Mutational analysis of a minibinder against an HMA2 domain-containing protein

The target is an HMA2 domain-containing protein from Bacillaceae.

Target sequence: MLGKITEMIFVKNIEKKLKKYDIKMVHFVPGRIRLQSSRWIKNGDLIERIIDELNTQPFVFSVNFTEITGSVVITYDANHVTENHELESWFQILEQVYTTEFLQ

Starting binder sequence: SEEELREAAERQAEVIKGLIARLEAMYEEQGNEEGLQLVAPIREALQVIQANPNPEEVKEDLDALEAYIRRLLQ

Modelled complex:
């Protein structure tokens, strides 16, 4: 399920979308994602909201932020995240927060 | 030390490169074309991890990648 060619194409599309928000996908394996942005360093209000929203998502085990590197690690139940829907939903949360915070 | 972490990460990356080669050989023997299409992305993932200047984050991410590849080899 995870690791299919369609997932690889989807992940590459997500990386492209994240790039315009200065977010890099530093690491991805089924069950664990590391995202990093220099904008998250010293921007606790923005990243705090993202962390709170992601922690409410189904099948997310934890969301850990490292302030000095500006990186967030998301761990999740890879056995239940078998389609691109959940991953896309999480990245839409990122987009919504950025759109809201940037416009304000 | 930070230098020790970097040297250990380089050694672990070489281990992971060997595991990726084993995975590729396994998929080739099986005729698993879908699996073979994962090999290049996995190699790229290793390179991206190694580009992270923080050695503690590199260690964490290498451990996760190694565990994932070893699971695929089972």
């Amino acid at each position: 399920m995870l690791g299919k060619i369609t997932e690889m194409i989807f992940v590459k599309n997500i990386e492209k979308k994240l790039k315009k928000y200065d977010i890099k996908m530093v690491h991805f394996v089924p069950g664990r994602i590391r995202l990093q942005s220099s904008r998250w360093i010293k921007n606790g209000d923005l990243i705090e909201r993202i962390i709170d929203e992601l922690n409410t998502q189904p099948f997310v085990f934890s969301v850990n932020f490292t302030e000095i590197t500006g990186s967030v690690v998301i761990t999740y139940d890879a056995n239940h995240v078998t389609e691109n829907h959940e991953l896309e939903s999480w990245f839409q949360i990122l987009e919504q927060v950025y759109t809201t915070e940037f416009l304000q | 030390s930070e230098e020790e972490l970097r040297e250990a990460a380089e050694r672990q990356a070489e281990v992971i490169k060997g595991l990726i080669a084993r995975l590729e050989a396994m998929y080739e023997e099986q005729g698993n074309e879908e699996g073979l299409q994962l090999v290049a992305p996995i190699r790229e993932a290793l390179q991206v991890i190694q580009a992270n200047p923080n050695p503690e984050e590199v260690k964490e991410d290498l451990d996760a990648l190694e565990a994932y590849i070893r699971r695929l080899l089972q």

Nothing here rests on binding measurements; every structure and effect is a prediction.

The first step tests Q37T+E44V+Y68Q. Binder Q37 rests on target I5, E44 forms a salt bridge with target K12, and Y68 lies against target V29 and P30. Swapping these in gives a much weaker predicted binder. T37 only grazes the target, V44 makes no lasting contact, and Q68 meets target L2 and V29. Losing the salt bridge or the aromatic ring could matter, but the effects cannot be separated.

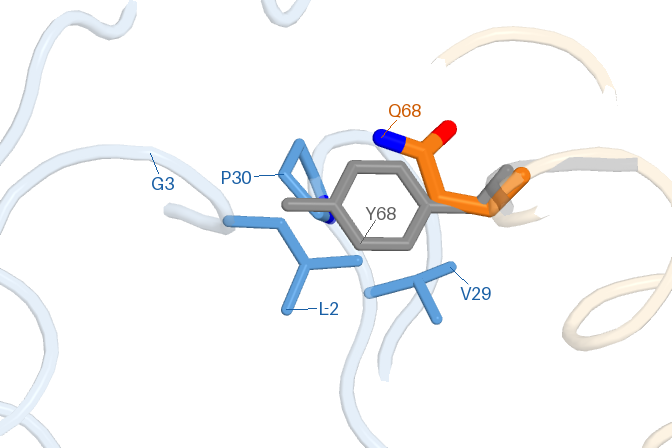
Y68Q with target L2, G3, V29 and P30; in close-ups the old side chain is gray, the new one orange and target residues blue. These views use one predicted model apiece and draw its polar contacts as dashes; the text counts only contacts that most of the models share.

A64S changes a helix 3 alanine that lightly touches target H27, V29 and R32. Placed in the parent sequence, still the starting design, it shifts predicted binding very unfavorably. The binder moves, S64 lands on target I5, and binder L38 loses target M8. The original arrangement may leave little room for a hydroxyl here.

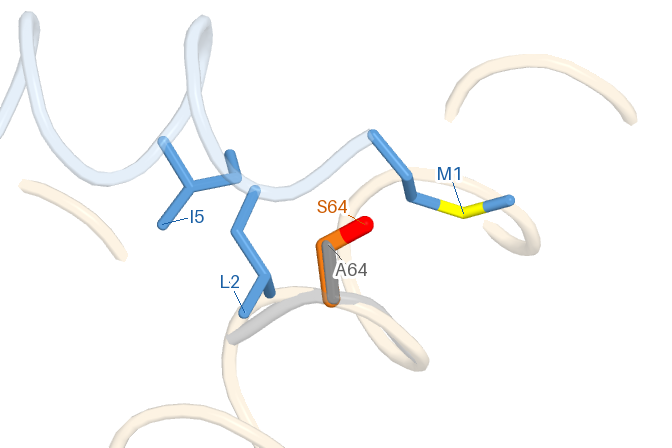
A64S with target M1, L2 and I5, the old binder overlaid on the new pose.

P41V replaces a helix 2 proline that grazes target M8. This variant is a weaker predicted hit than the parent. It docks differently, with V41 against target I9, K12, N13 and K16, so these contacts belong to another arrangement and do not simply add to the original interface.

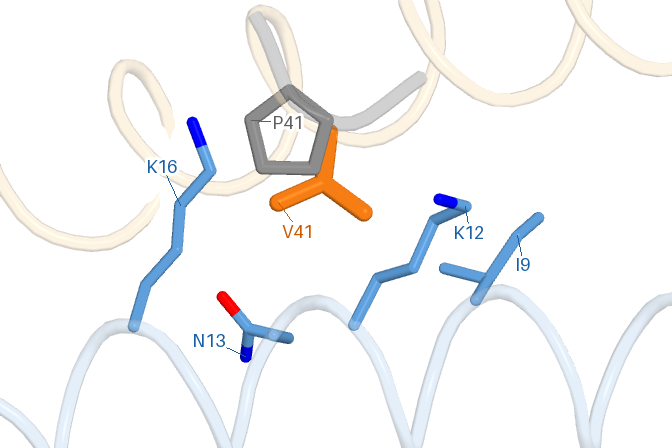
P41V with target I9, K12, N13 and K16, the old binder overlaid on the new pose.

The next step is E34F+E44F+E57D. Binder E34 skims target I5 and E44 pairs with target K12, while E57 forms a salt bridge with target R34 and hydrogen bonds to target T69 and S71. With these mutations in place, predicted binding is far weaker. No reliable docking emerges. Aspartate may be too short for the polar network, although either phenylalanine could also be responsible.

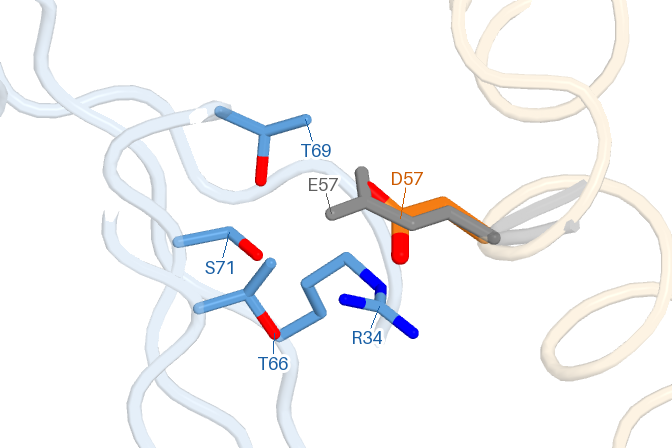
E57D with target R34, T66, T69 and S71, the variant overlaid on the earlier pose.

L38Q alters the helix 2 leucine that packs against target M8. Grafting it onto the parent loosens the predicted grip. Q38 only brushes target I5 and M8, and binder I49 loses its packing on target H27. An amide probably suits this nonpolar patch less well than leucine.

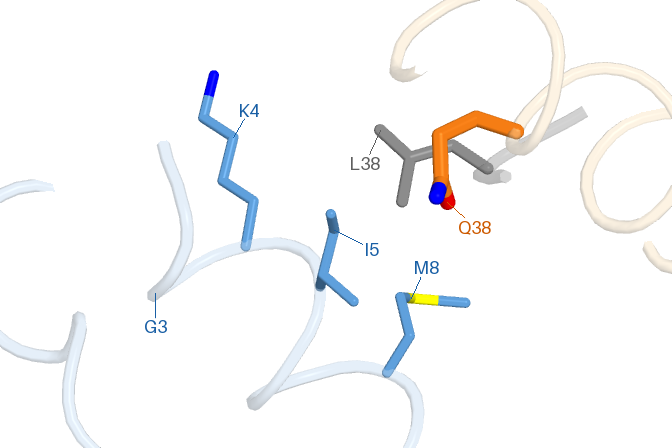
L38Q with target G3, K4, I5 and M8.

L38H puts histidine at the same site facing target M8. The binder ends up weaker in the prediction. H38 does pack against target I5 and M8, which suggests that filling the space is insufficient and that nonpolar character matters.

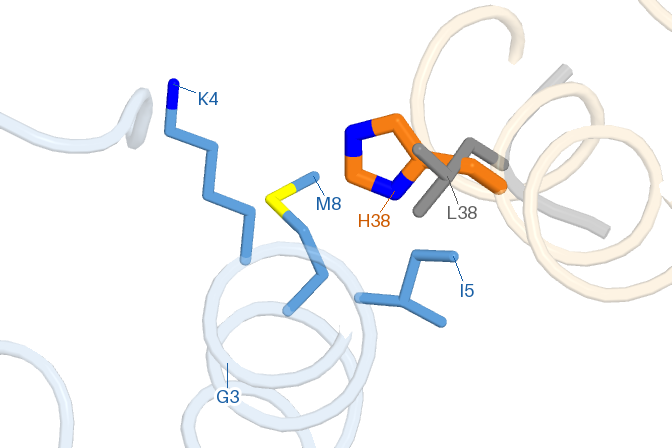
L38H with target G3, K4, I5 and M8.

I49V trims a helix 2 isoleucine that rests on target H27. The mutation shifts predicted binding favorably and joins the parent sequence. V49 touches target V26 and H27 only lightly. The contacts do not explain the gain, though a smaller side chain may ease crowding against this strand.

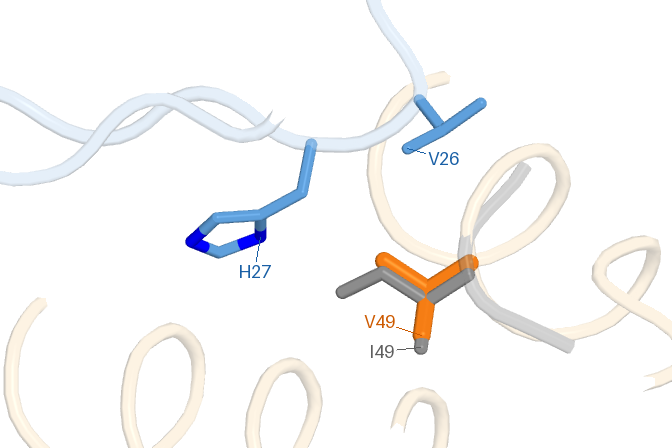
I49V with target V26 and H27.

In E7A+Q37M+R71Q, binder E7 has no persistent target contact, Q37 now grazes target I5, and R71 grazes target P30. The variant is a much weaker predicted hit. It binds in another orientation, with M37 on target K17 and neither A7 nor Q71 engaged. The modest original contacts offer no clear cause.

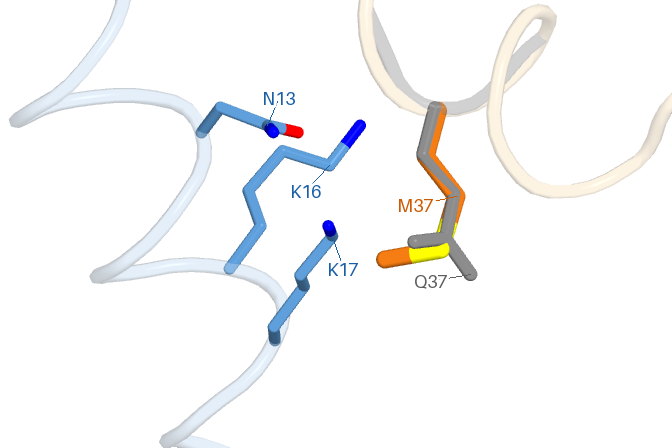
Q37M with target N13, K16 and K17, the old binder overlaid on the new pose.

Q37M+P41F+L65T changes three lightly engaged binder residues: Q37 near target I5, P41 near target M8, and L65 near target H27 and V29. With these in place, predicted binding is stronger, and all three are carried forward. M37 packs on target I5, F41 covers target M8 and K12, and T65 hydrogen bonds to target H27. That histidine also gains packing from binder V49 and a backbone hydrogen bond with binder D61. Fuller nonpolar coverage and the added polar contacts plausibly contribute, but no single mutation can be credited.

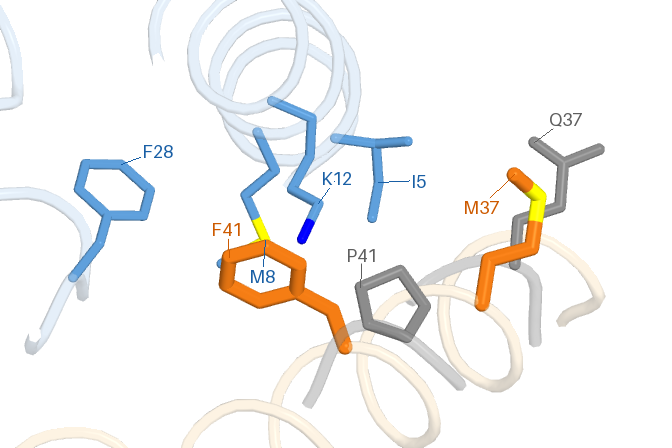
P41F and Q37M with target I5, M8, K12 and F28.

Y27W+F41V+E57D involves binder Y27, which makes no steady target contact, F41 on target M8 and K12, and E57 in its network with target R34, T69 and S71. Grafting these onto the parent greatly loosens the predicted grip. The binder shifts, V41 meets target I9, K12 and K16, and neither W27 nor D57 holds a contact. Valine at 41 again accompanies displacement, although the shortened acid may share the blame.

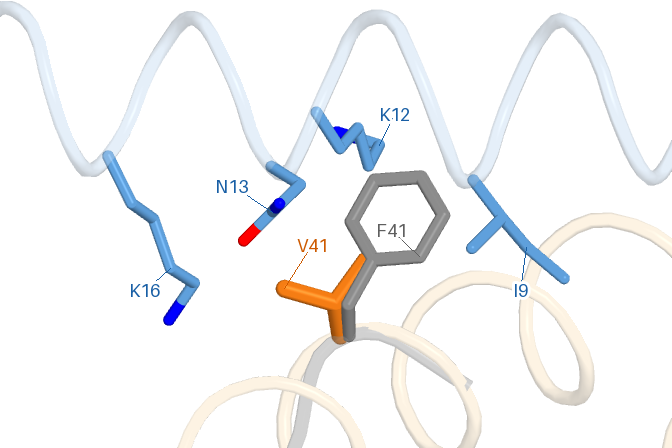
F41V with target I9, K12, N13 and K16, the old binder overlaid on the new pose.

E34A+A45L+Y68W follows. Binder E34 skims target L2 and I5, A45 skims target F28, and Y68 packs on target M8, V29 and P30. Swapping these in gives a binder predicted to behave much like the parent, which is retained. A34 grazes target I5, L45 reaches target H27, and W68 keeps the tyrosine's partners. The extra bulk appears tolerated, although opposing effects could cancel.

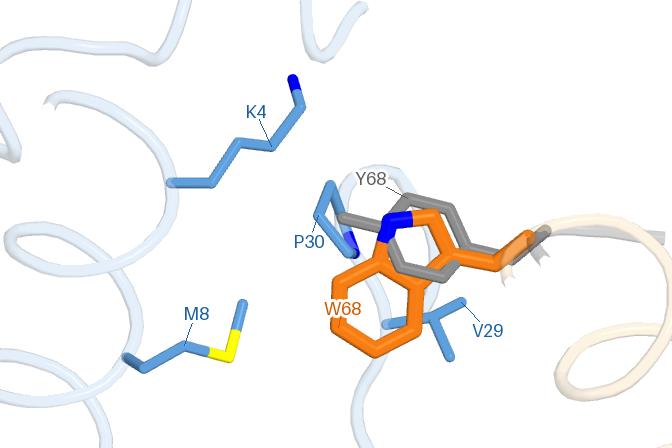
Y68W with target K4, M8, V29 and P30.

D61T replaces a helix 3 aspartate that forms salt bridges with target R32 and R34 and a backbone hydrogen bond with target H27. It shifts predicted binding very unfavorably, and no dependable complex is found. Neutral threonine cannot balance the two arginines, so this carboxylate is probably a central anchor.

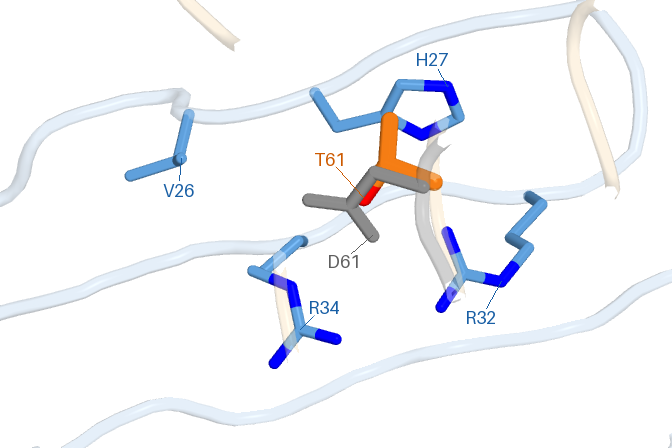
D61T with target V26, H27, R32 and R34, the variant overlaid on the earlier pose.

L38E changes the binder leucine that now packs on both target I5 and M8. The variant is a far weaker predicted hit, with no well-defined binding mode. Burying a charge against these nonpolar residues is likely to be costlier still than burying glutamine or histidine.

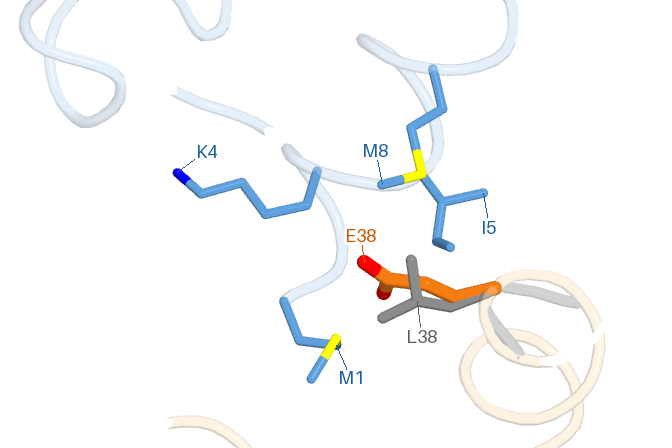
L38E with target M1, K4, I5 and M8, the variant overlaid on the earlier pose.

E60I replaces another helix 3 acid paired with target R32 and R34. With it in place, predicted binding is much weaker. I60 merely brushes the arginines and cannot form salt bridges. Together with D61T, this suggests that the basic patch needs both neighboring carboxylates.

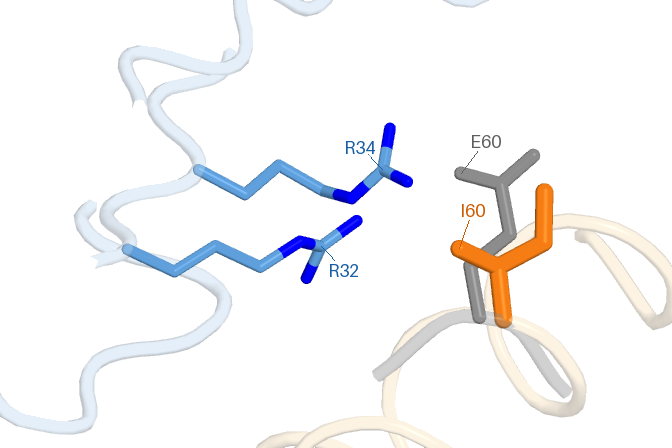
E60I with target R32 and R34.

A45R lengthens a helix 2 alanine that just reaches target F28. Grafting it on improves the predicted grip, and it enters the parent sequence. R45 forms a salt bridge with target E15, packs on target M25 and hydrogen bonds to that residue's backbone. Binder F41 also gains target V11, and binder N52 gains target V26. Arginine's reach and charge probably engage polar partners that neither alanine nor leucine can satisfy.

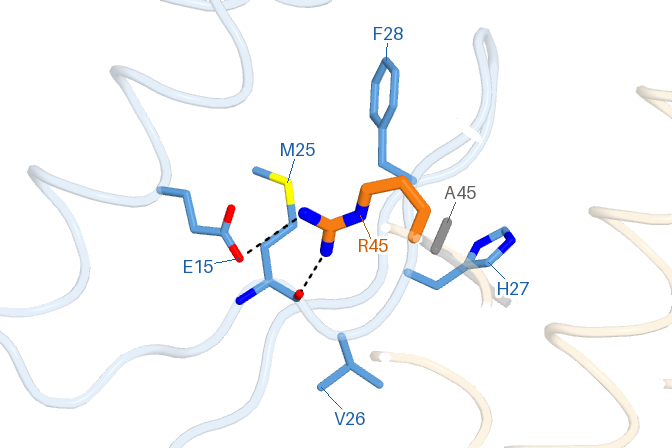
A45R with target E15, M25, V26, H27 and F28.

F41L replaces the binder ring lying against target M8, V11, K12 and F28. The resulting binder is predicted to bind about as well as the parent, which is kept. L41 retains target M8 and K12 but loses the other two. Aromaticity thus seems dispensable, while the valine variants suggest that a short, β-branched side chain is a poor fit.

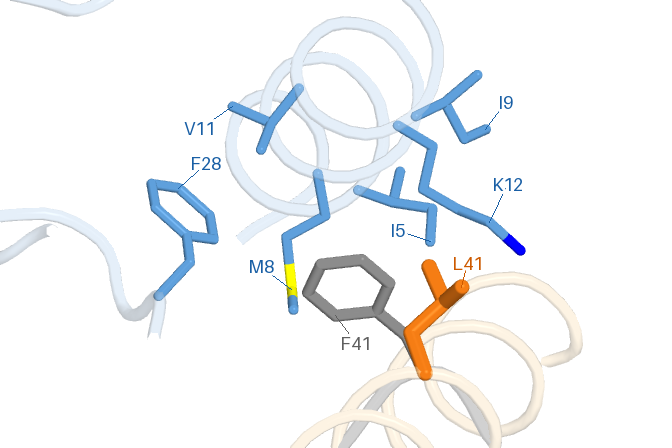
F41L with target I5, M8, I9, V11, K12 and F28.

V49N introduces an amide where binder valine packs on target H27. It leaves predicted binding roughly where it was and is not adopted. N49 grazes target V26 and H27, and the hydrogen bonds of binder D61 and T65 with that histidine disappear. Those bonds may contribute little, and compact size may matter more than polarity at this position.

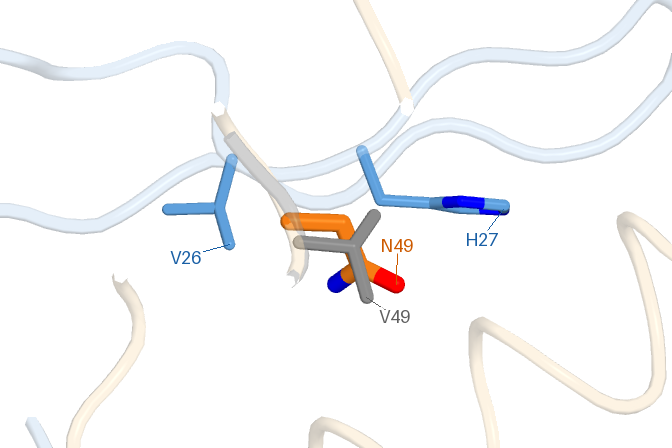
V49N with target V26 and H27.

Y68F removes the hydroxyl from the helix 3 tyrosine resting on target V29 and P30. The variant is a comparable predicted hit, and the parent stands. F68 keeps both contacts, implying that the ring provides the useful packing.

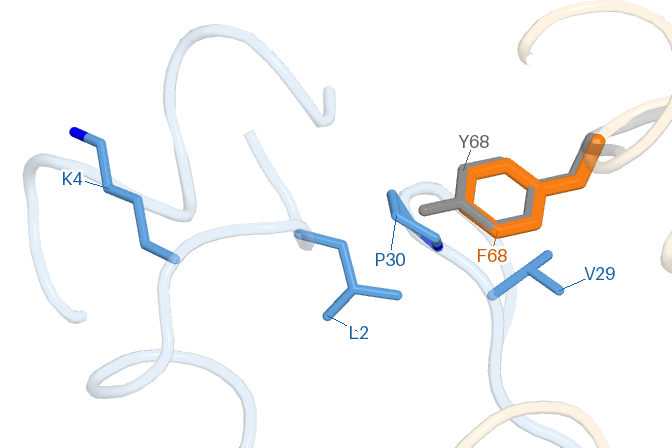
Y68F with target L2, K4, V29 and P30.

The best design overall carries Q37M+P41F+A45R+I49V+L65T. It is predicted to bind far better than the starting design, with a confidently modelled interface.

Final binder sequence: SEEELREAAERQAEVIKGLIARLEAMYEEQGNEEGLMLVAFIRERLQVVQANPNPEEVKEDLDATEAYIRRLLQ

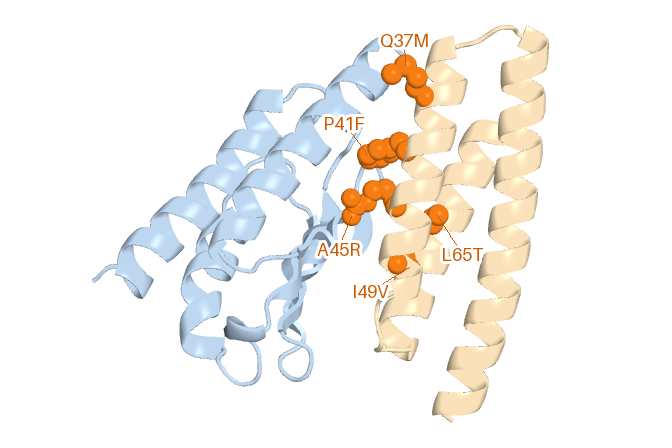
The final complex, with the target pale blue, the binder pale orange and side chains differing from the start as orange spheres.

The predictions favor a binder that combines charge pairing with nonpolar packing. On helix 3, acids at 60 and 61 should face target R32 and R34. Glutamate at 57 appears worth keeping for target R34, T69 and S71, although it is only varied alongside other mutations. Alanine is preferred to serine at 64, and an aromatic ring suits 68, against target V29 and P30.

On helix 2, the target's I5 and M8 patch favors leucine at binder 38 and phenylalanine or leucine at 41. Arginine at 45 reaches target E15 and the M25 backbone, and a compact residue suits 49, beside target H27. M37, T65 and the salt bridge from binder E44 to target K12 are compatible with the best prediction, but their individual value is unresolved. The changes to avoid are loss of either acid at 60 or 61, polar or charged residues at 38, serine at 64 and valine at 41.